A phenylalanine on a β-strand, flanked by an isoleucine and an aspartate, lay at the heart of this site on hydrogenase 3 maturation endopeptidase HyCI from an unclassified Candidatus Omnitrophota organism. The binder was a 119-residue nanobody. Every structure and outcome here was a computer prediction, and nothing was measured in an assay.

Target sequence: MKKNIKDKISRIVKKGGVVFMGVGNPLRSDDYAGLYVISKLKGDIFIDAGQMPENYTGRIAKIKPRKVLIVDAVDFKAAPGEIGIFDASQAGEFNFSTHGMSLGLFSSQLKQYGVESVLLVGIQPQSLEIKENTLSAVVKKTADELIEILKGGV

Starting nanobody: QVKLQESGGGLVQPGESLTLSCAVSVRASDIEGSGWYRQAPGKQREMVASIRSSGIKNYLDSVKGRFTVSRDNTKNTVKLQMNSLKPEDTAIYYCNALVDENGVLRFYWGQGTQVTVSS

Here is the predicted structure of the unmutated complex.
């Protein structure tokens, strides 16, 4: 993971007021990445949204976070396992975003509830073949590094 | 303000070539990636070619070997050389840039340029 990305996520976590949301499909290899990350974290601020993040708008509105960070597989034409931070309002602008259109609309709804910003933490997939609960080695390595940052090992 | 401007589209015959150019208004050091997308009538926008700041290039399978993406950091331009054009390459071609704004990546798009390959 690039040092500037690691440092930015660590600063966001340290400042607090953040809800983390995992989005993905556990039946499609690396599209499981966001759900895998959230599955390793405990607390009311960690939401396993599956493929339906819009179902959790009410829960987020009650928490009233400053930021929401969505973890998802994103094809931004990087090397497999590379990670980037994106403005979630643009999620529908990726031709190969697994949940991009719904995430863009969801971001707009959250901002109407007073969420300051909605960010997409995207991991470049290696494979999206039909395989249950399986991550490629390179994606799993990045996911495990992200888990350690989110556990507050920073 | 980030601005992208495409040029070089037009009408050509099958087998001919075109070069698209895109001027980008931000510093090269802030550009993480650039590329070309296309949208044919009734179809979704699809990536045609991309080039990362690292120099890594990606191509849509159907254009591989015919199209070449390149970038001139001195002039802040991205080019798409399109050889052996086919009627199925007919589309509006959009330049894009992925810009790093204080650790957050944002996409910016040009207005598009029409490429028409007659049948």
């Amino acid at each position: 993971m690039k040092k500037n990305i690691k440092d930015k996520i660590s600063r966001i976590v340290k400042k607090g007021g953040v809800v983390f949301m995992g989005v993905g499909n556990p039946l499609r290899s690396d599209d499981y990445a966001g759900l895998y990350v959230i599955s390793k974290l405990k607390g009311d601020i960690f939401i396993d949204a599956g493929q339906m993040p819009e179902n959790y708008t009410g829960r987020i509105a009650k928490i009233k976070p400053r930021k929401v960070l969505i973890v998802d597989a994103v094809d931004f034409k990087a090397a497999p396992g590379e990670i980037g931070i994106f403005d979630a309002s643009q999620a529908g602008e990726f031709n190969f975003s697994t949940h991009g259109m719904s995430l863009g609309l969801f971001s707009s709804q959250l901002k109407q509830y007073g969420v300051e910003s909605v960010l997409l933490v995207g991991i470049q997939p290696q494979s999206l073949e039909i395989k249950e609960n399986t991550l490629s080695a390179v994606v799993k390595k990045t996911a495990d590094e992200l888990i350690e940052i989110l556990k507050g090992g920073v | 303000q980030v601005k992208l401007q495409e040029s070089g589209g037009g009408l050509v015959q099958p087998g001919e070539s075109l070069t698209l150019s895109c001027a980008v208004s931000v510093r090269a050091s802030d550009i993480e990636g650039s590329g070309w997308y296309r949208q044919a009538p009734g179809k979704q926008r699809e990536m045609v070619a991309s080039i990362r700041s690292s120099g890594i290039k990606n191509y849509l399978d159907s254009v591989k070997g015919r199209f070449t993406v390149s970038r001139d950091n001195t002039k802040n331009t991205v080019k798409l050389q399109m050889n052996s054009l086919k009627p199925e390459d007919t589309a509006i071609y959009y330049c894009n840039a992925l810009v790093d704004e204080n650790g957050v990546l944002r996409f910016y798009w040009g207005q598009g340029t029409q490429v028409t390959v007659s049948s």

Numbering runs sequentially along each chain, with no antibody scheme applied. At the start, the nanobody's CDR3 loop paired with the target strand at I85 and covered F86, while CDR1 and CDR2 formed salt bridges with target K2 and E82. Each trial edited the incumbent, the best design so far.

The first trial made R52Q+D100T+V104F. In CDR2, R52 had bridged to target E82 and rested on A78. In CDR3, D100 had grazed target N4, and V104 had nestled among target I85, F86, D87 and L119. The design badly underperformed in silico, and no reliable binding pose emerged. A lost salt bridge or an oversized ring could have been responsible.

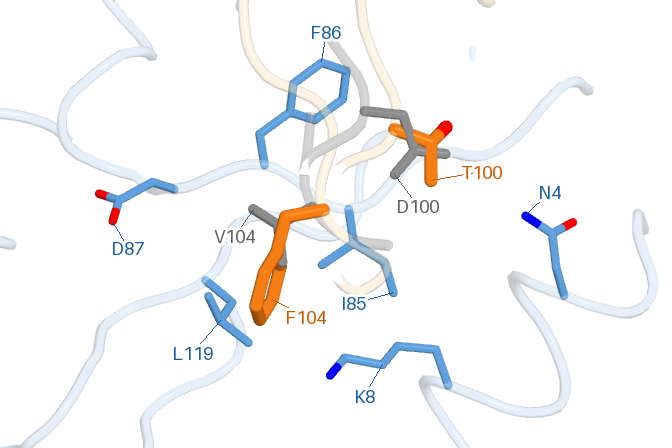
V104F and D100T near target N4, I85, F86 and L119, with old side chains gray, new ones orange and target residues blue. The close-ups each come from a single predicted structure, whose polar contacts are dashed; the text goes by what most predictions agree on, which may be fewer bonds.

Next came G33Q+N102D+L105W. G33 in CDR1 had no lasting contact, N102 had a backbone hydrogen bond to target K8, and L105 paired with the backbone of target I85 while touching F86. The modelled interface improved, and all three edits were carried forward. Q33 brushed target F76 and K77, and D102 added a salt bridge to K8. W105 spread over target F76, G84 and F86 and extended the backbone pairing to D87. Glycine leaves room for a broad ring, which may have helped, though no edit could claim sole credit.

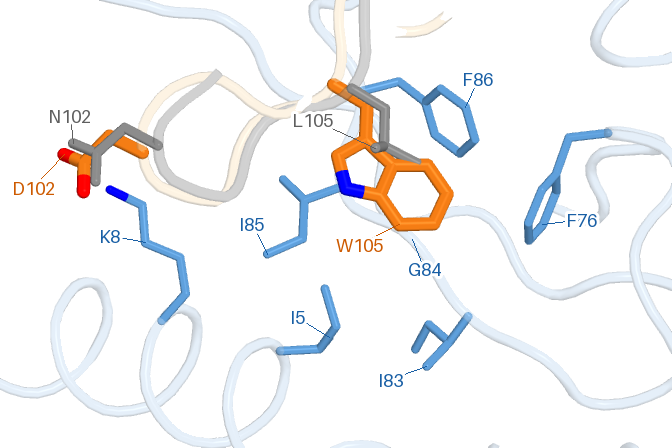
L105W and N102D with target K8, F76, G84, I85 and F86.

R52D reversed the charge of an arginine that lay against target F76, K77 and A78, bridged to E82 and sat near the like-charged K2. It underperformed the incumbent in silico. D52 held no stable contact, probably being too short for the loop and wrongly charged for E82.

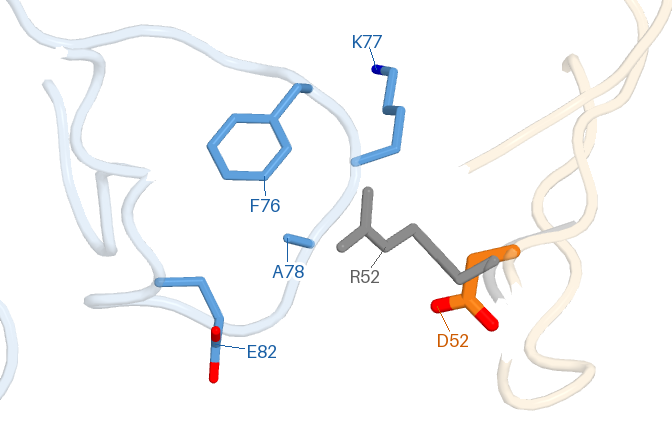
R52D with target F76, K77, A78 and E82.

D102E lengthened the acid that met target K8 through both a backbone hydrogen bond and a salt bridge. The modelled interface was essentially unchanged, and the incumbent stayed. E102 kept only the hydrogen bond, suggesting that this salt bridge mattered little.

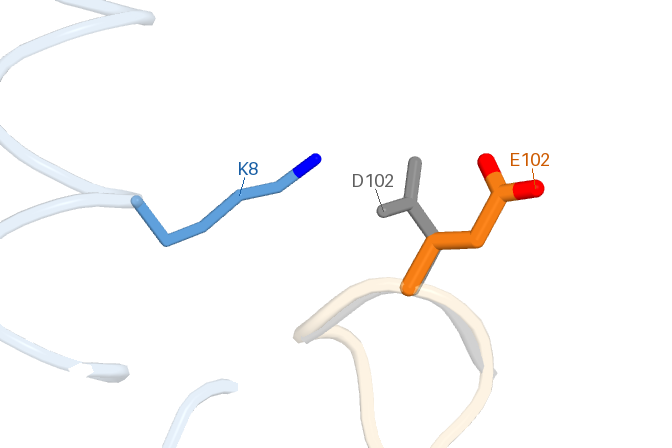
D102E beside target K8.

In E32N+G103K, the outgoing residues made only light contact, E32 with target K2 and G103 with target K8 and I85. The modelled interface deteriorated sharply. N32 lost touch with the target, K103 pressed against target N4 and K8, and the binder's N58 lost its hydrogen bond to target K77. Removing an acid and adding a base near target lysines may have been costly.

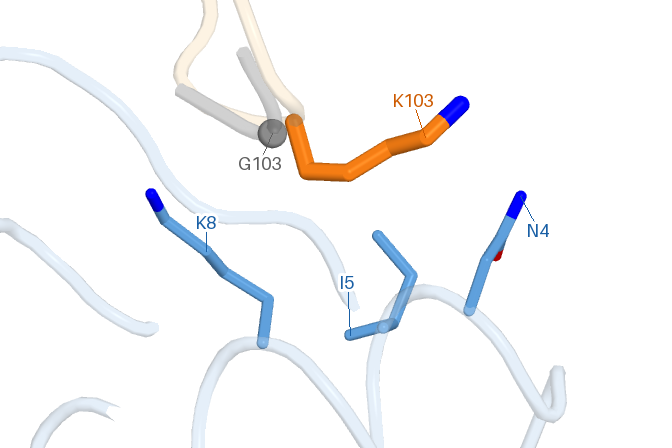
G103K with target N4, I5 and K8.

The following trial was Q33I+N58Y+W105L. Q33 had skimmed target F76 and K77, N58 in CDR2 had bonded to the K77 backbone, and W105 had covered target F76, G84 and F86. This variant fell far behind the incumbent in silico. I33 remained marginal and Y58 found no stable partner. L105 gave up F76, G84 and the backbone bond to D87, making the smaller side chain a plausible culprit.

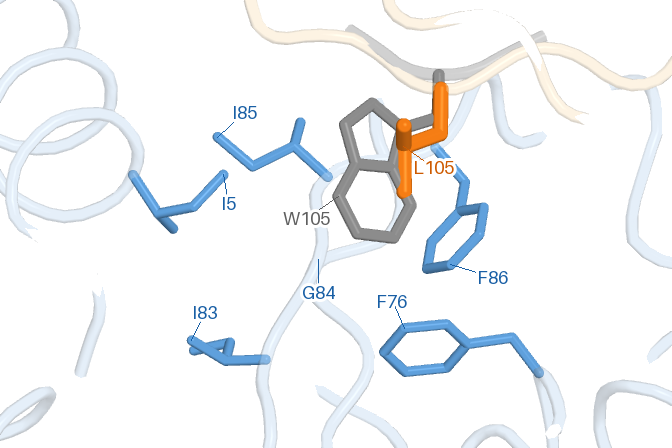
W105L with target F76, G84, I85 and F86.

S50R+G103S+F107Q changed two residues at the fringe, S50 near target K77 and G103 near target K8 and I85, along with CDR3's F107, which lay on target Q90 and F96. A large deterioration of the modelled interface followed. R50 reached target F96, S103 touched K8, and Q107 shifted to E93 and F94 while keeping its backbone bond to Q90. The new polar contacts may have been poor compensation for an aromatic ring.

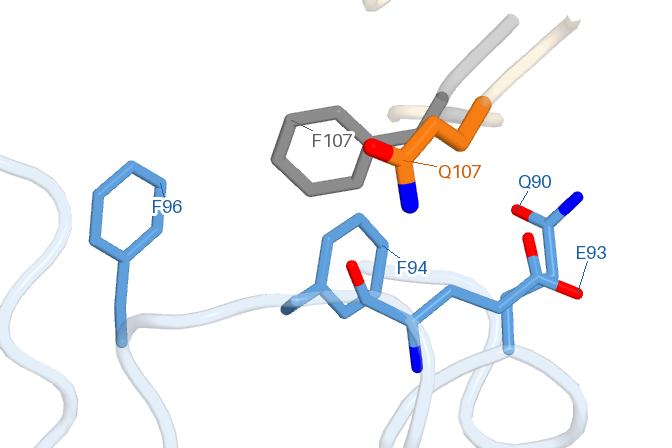
F107Q with target Q90, E93, F94 and F96.

L98I+F107P altered CDR3's L98, which leaned on target F86, and again replaced the ring on target Q90 and F96. The pair underperformed in silico. I98 moved to target F94, and P107 touched Q90, E93 and F94 but lost the backbone bond to Q90. Proline has no amide hydrogen to donate, which may have contributed.

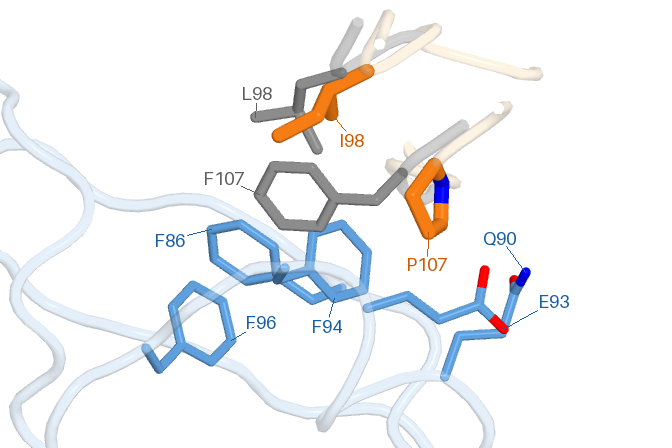
F107P and L98I with target F86, Q90, E93, F94 and F96.

R52W+F107L swapped out both the arginine paired with target E82 and the phenylalanine resting on target F96. The modelled interface deteriorated. W52 still covered target F76, K77 and A78 and bonded to the K77 backbone, but could form no salt bridge. L107 traded F96 for E93 and F94. Hydrophobic bulk was apparently not enough to replace what had gone.

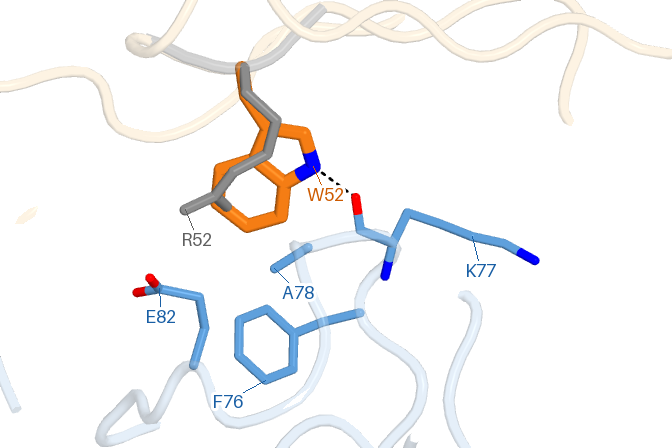
R52W with target F76, K77, A78 and E82.

Then L98I was tried alone, changing only the leucine against target F86. It underperformed in silico. I98 made no lasting contact, and the binder's R52 and N58 lost contacts with target F76 and K77. Isoleucine branches closer to the backbone, so shape probably mattered here, and this edit may explain part of the earlier L98I+F107P result.

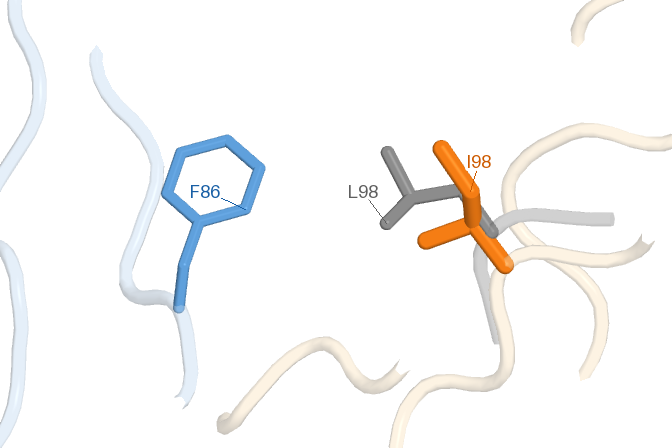
L98I beside target F86.

S53D+N96I changed a CDR2 serine and a CDR3 asparagine, neither in regular contact with the target. This design outperformed the incumbent in silico and replaced it, carrying both edits forward. D53 formed a salt bridge with target K2, as did the binder's E32. Extra negative charge near that lysine was a likely reason, although I96, still away from the target, could have acted indirectly.

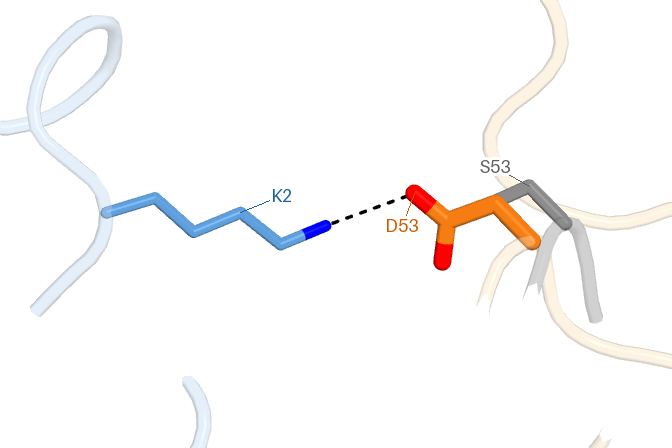
S53D beside target K2.

I56S+R106N+F107Q followed. I56 in CDR2 had grazed target A79, R106 had lain along target D87 and Q90 with a salt bridge to D87, and F107 by now touched target F86, F94 and F96. The modelled interface deteriorated greatly. S56 lost contact, N106 hardly reached its neighbours, and Q107 again settled on E93 and F94. Losing charge pairing and aromatic packing together probably hurt.

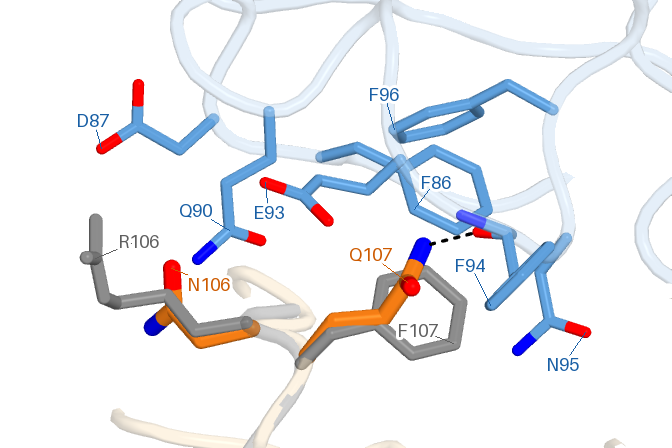
F107Q and R106N with target F86, D87, Q90, F94 and F96.

D102E+V104K edited the acid bridged to target K8 and the valine tucked against target D87 and L119. It underperformed by a wide margin in silico, and its placement on the target was uncertain. Since D102E had been neutral on an earlier incumbent, suspicion fell on V104K, which put a long, charged side chain where a compact hydrophobic one had fitted.

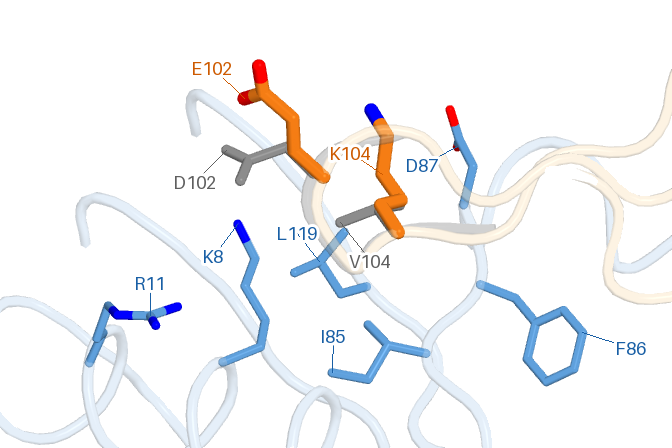
V104K and D102E with target K8, I85, D87 and L119.

In Q33R+N58Q+F107Y, the old residues were Q33 at the edge of target F76 and K77, N58 bonded to the K77 backbone, and F107 among the target's phenylalanines. The modelled interface deteriorated. Y107 and Q58 preserved their predecessors' contacts, and R33 gained a bond to the F76 backbone. However, the binder's R52 left target F76 and A78, and D53 lost target K2. Another arginine may have unsettled this lysine-rich corner.

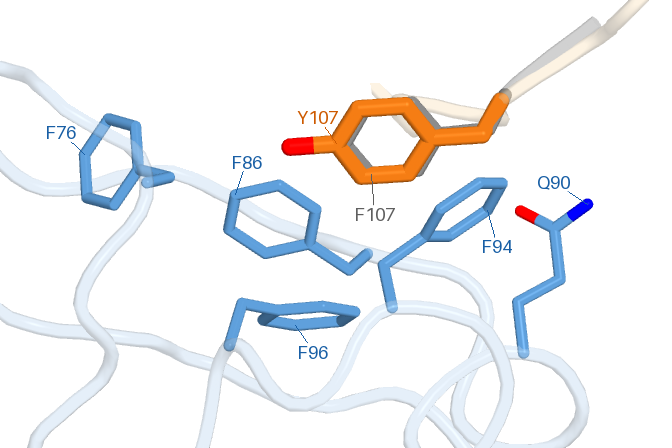
F107Y with target F76, F86, Q90, F94 and F96.

D53V+N58D removed the acid paired with target K2 and placed one at the position bonded to the backbone of target K77. The result heavily underperformed in silico. D58 gained a salt bridge with K77, but V53 touched nothing consistently, and contacts from the binder's M47, W105 and R106 thinned. The new bridge evidently did not offset the losses.

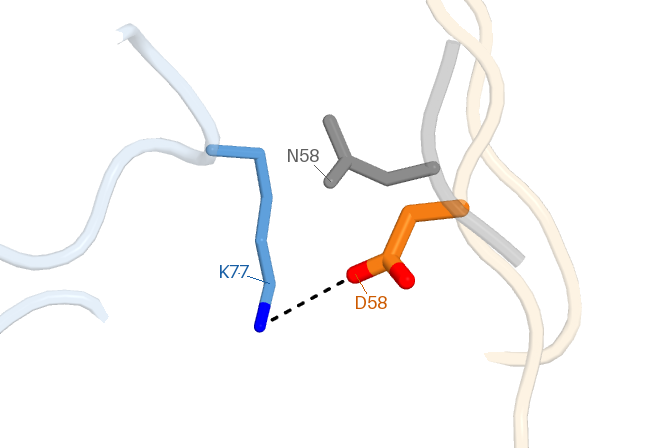
N58D beside target K77.

R52I+I56Y+N58D reworked CDR2, where R52 had held target F76, A78 and E82, I56 had skimmed A79, and N58 had bonded to K77. The modelled interface deteriorated severely. All three replacements merely brushed target K77, and the salt bridges to E82 and K2 vanished. R52 may have been anchoring the whole loop.

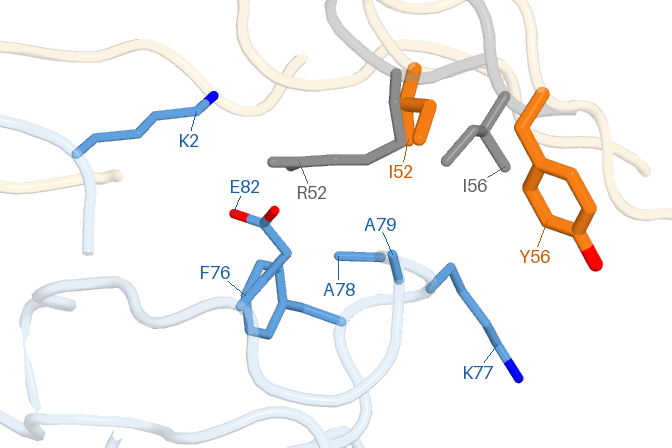
R52I and I56Y with target K2, F76, K77, A78, A79 and E82.

N58Y on its own replaced the asparagine bonded to the backbone of target K77. It outperformed the incumbent in silico and took its place. Y58 lay against K77, while the binder's I56 settled onto target A79 and Q33 bonded to the backbone of target F76. An aromatic face suits a lysine's long side chain, which may explain the gain. The earlier setback involving N58Y therefore probably came from its companion edits or the different background.

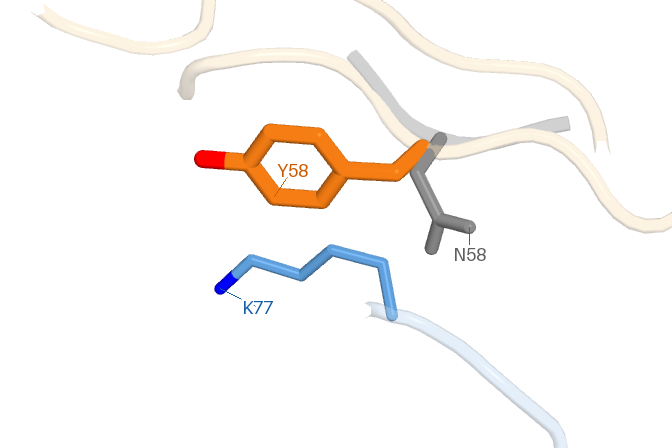
N58Y beside target K77.

G103V+W105L+F107P changed three CDR3 residues. G103 had grazed target K8 and I85, W105 had spanned target I5, F76, G84 and F86, and F107 had met target F86, F94 and F96. The modelled interface deteriorated. V103 made only glancing contacts, L105 retained just I85 and F86, and P107 shifted toward E93 and lost the backbone bond to Q90. Removing both rings likely left the hydrophobic surface poorly covered.

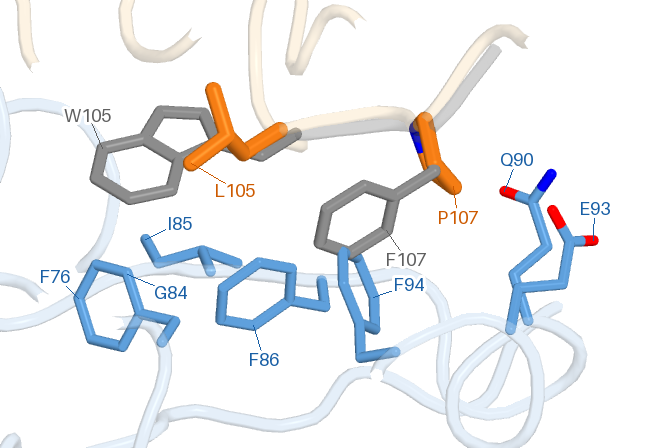
W105L and F107P with target F76, G84, F86, Q90 and F94.

The best design overall carried G33Q+S53D+N58Y+N96I+N102D+L105W. It far outperformed the starting nanobody in silico, and its interface was predicted with confidence.

Final nanobody: QVKLQESGGGLVQPGESLTLSCAVSVRASDIEQSGWYRQAPGKQREMVASIRDSGIKYYLDSVKGRFTVSRDNTKNTVKLQMNSLKPEDTAIYYCIALVDEDGVWRFYWGQGTQVTVSS

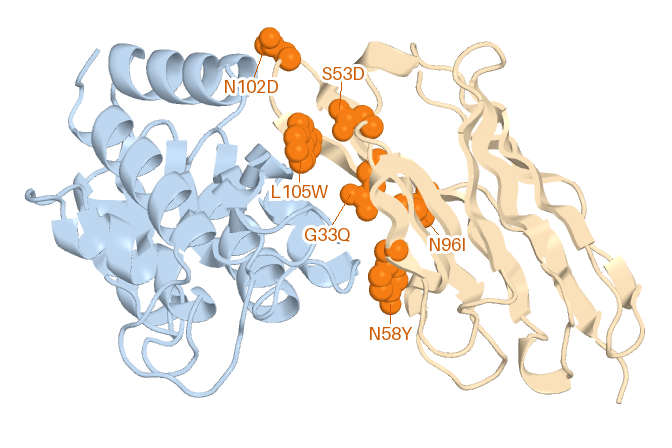
The final complex, with the target pale blue, the binder pale orange and side chains that differ from the start as orange spheres.

The predictions favored a CDR3 that paired with the target backbone at I85 and D87 and covered the nearby hydrophobic surface. That meant tryptophan at binder position 105 over target F76, G84 and F86, phenylalanine at 107 against F86, F94 and F96, leucine at 98 on F86, and a compact valine at 104 beside L119. Around that core, they favored binder arginines at 52 and 106 facing target E82 and D87, acids at 32 and 53 facing K2, and tyrosine at 58 along K77. Either acid served at 102.

The evidence was cleanest at binder positions 52, 58, 98 and 102, which were edited alone. Elsewhere it came from combined edits, whose predictions argued against shrinking or replacing the CDR3 rings, putting a bulky or charged residue at 104, enlarging G103, or stripping acids from around target K2.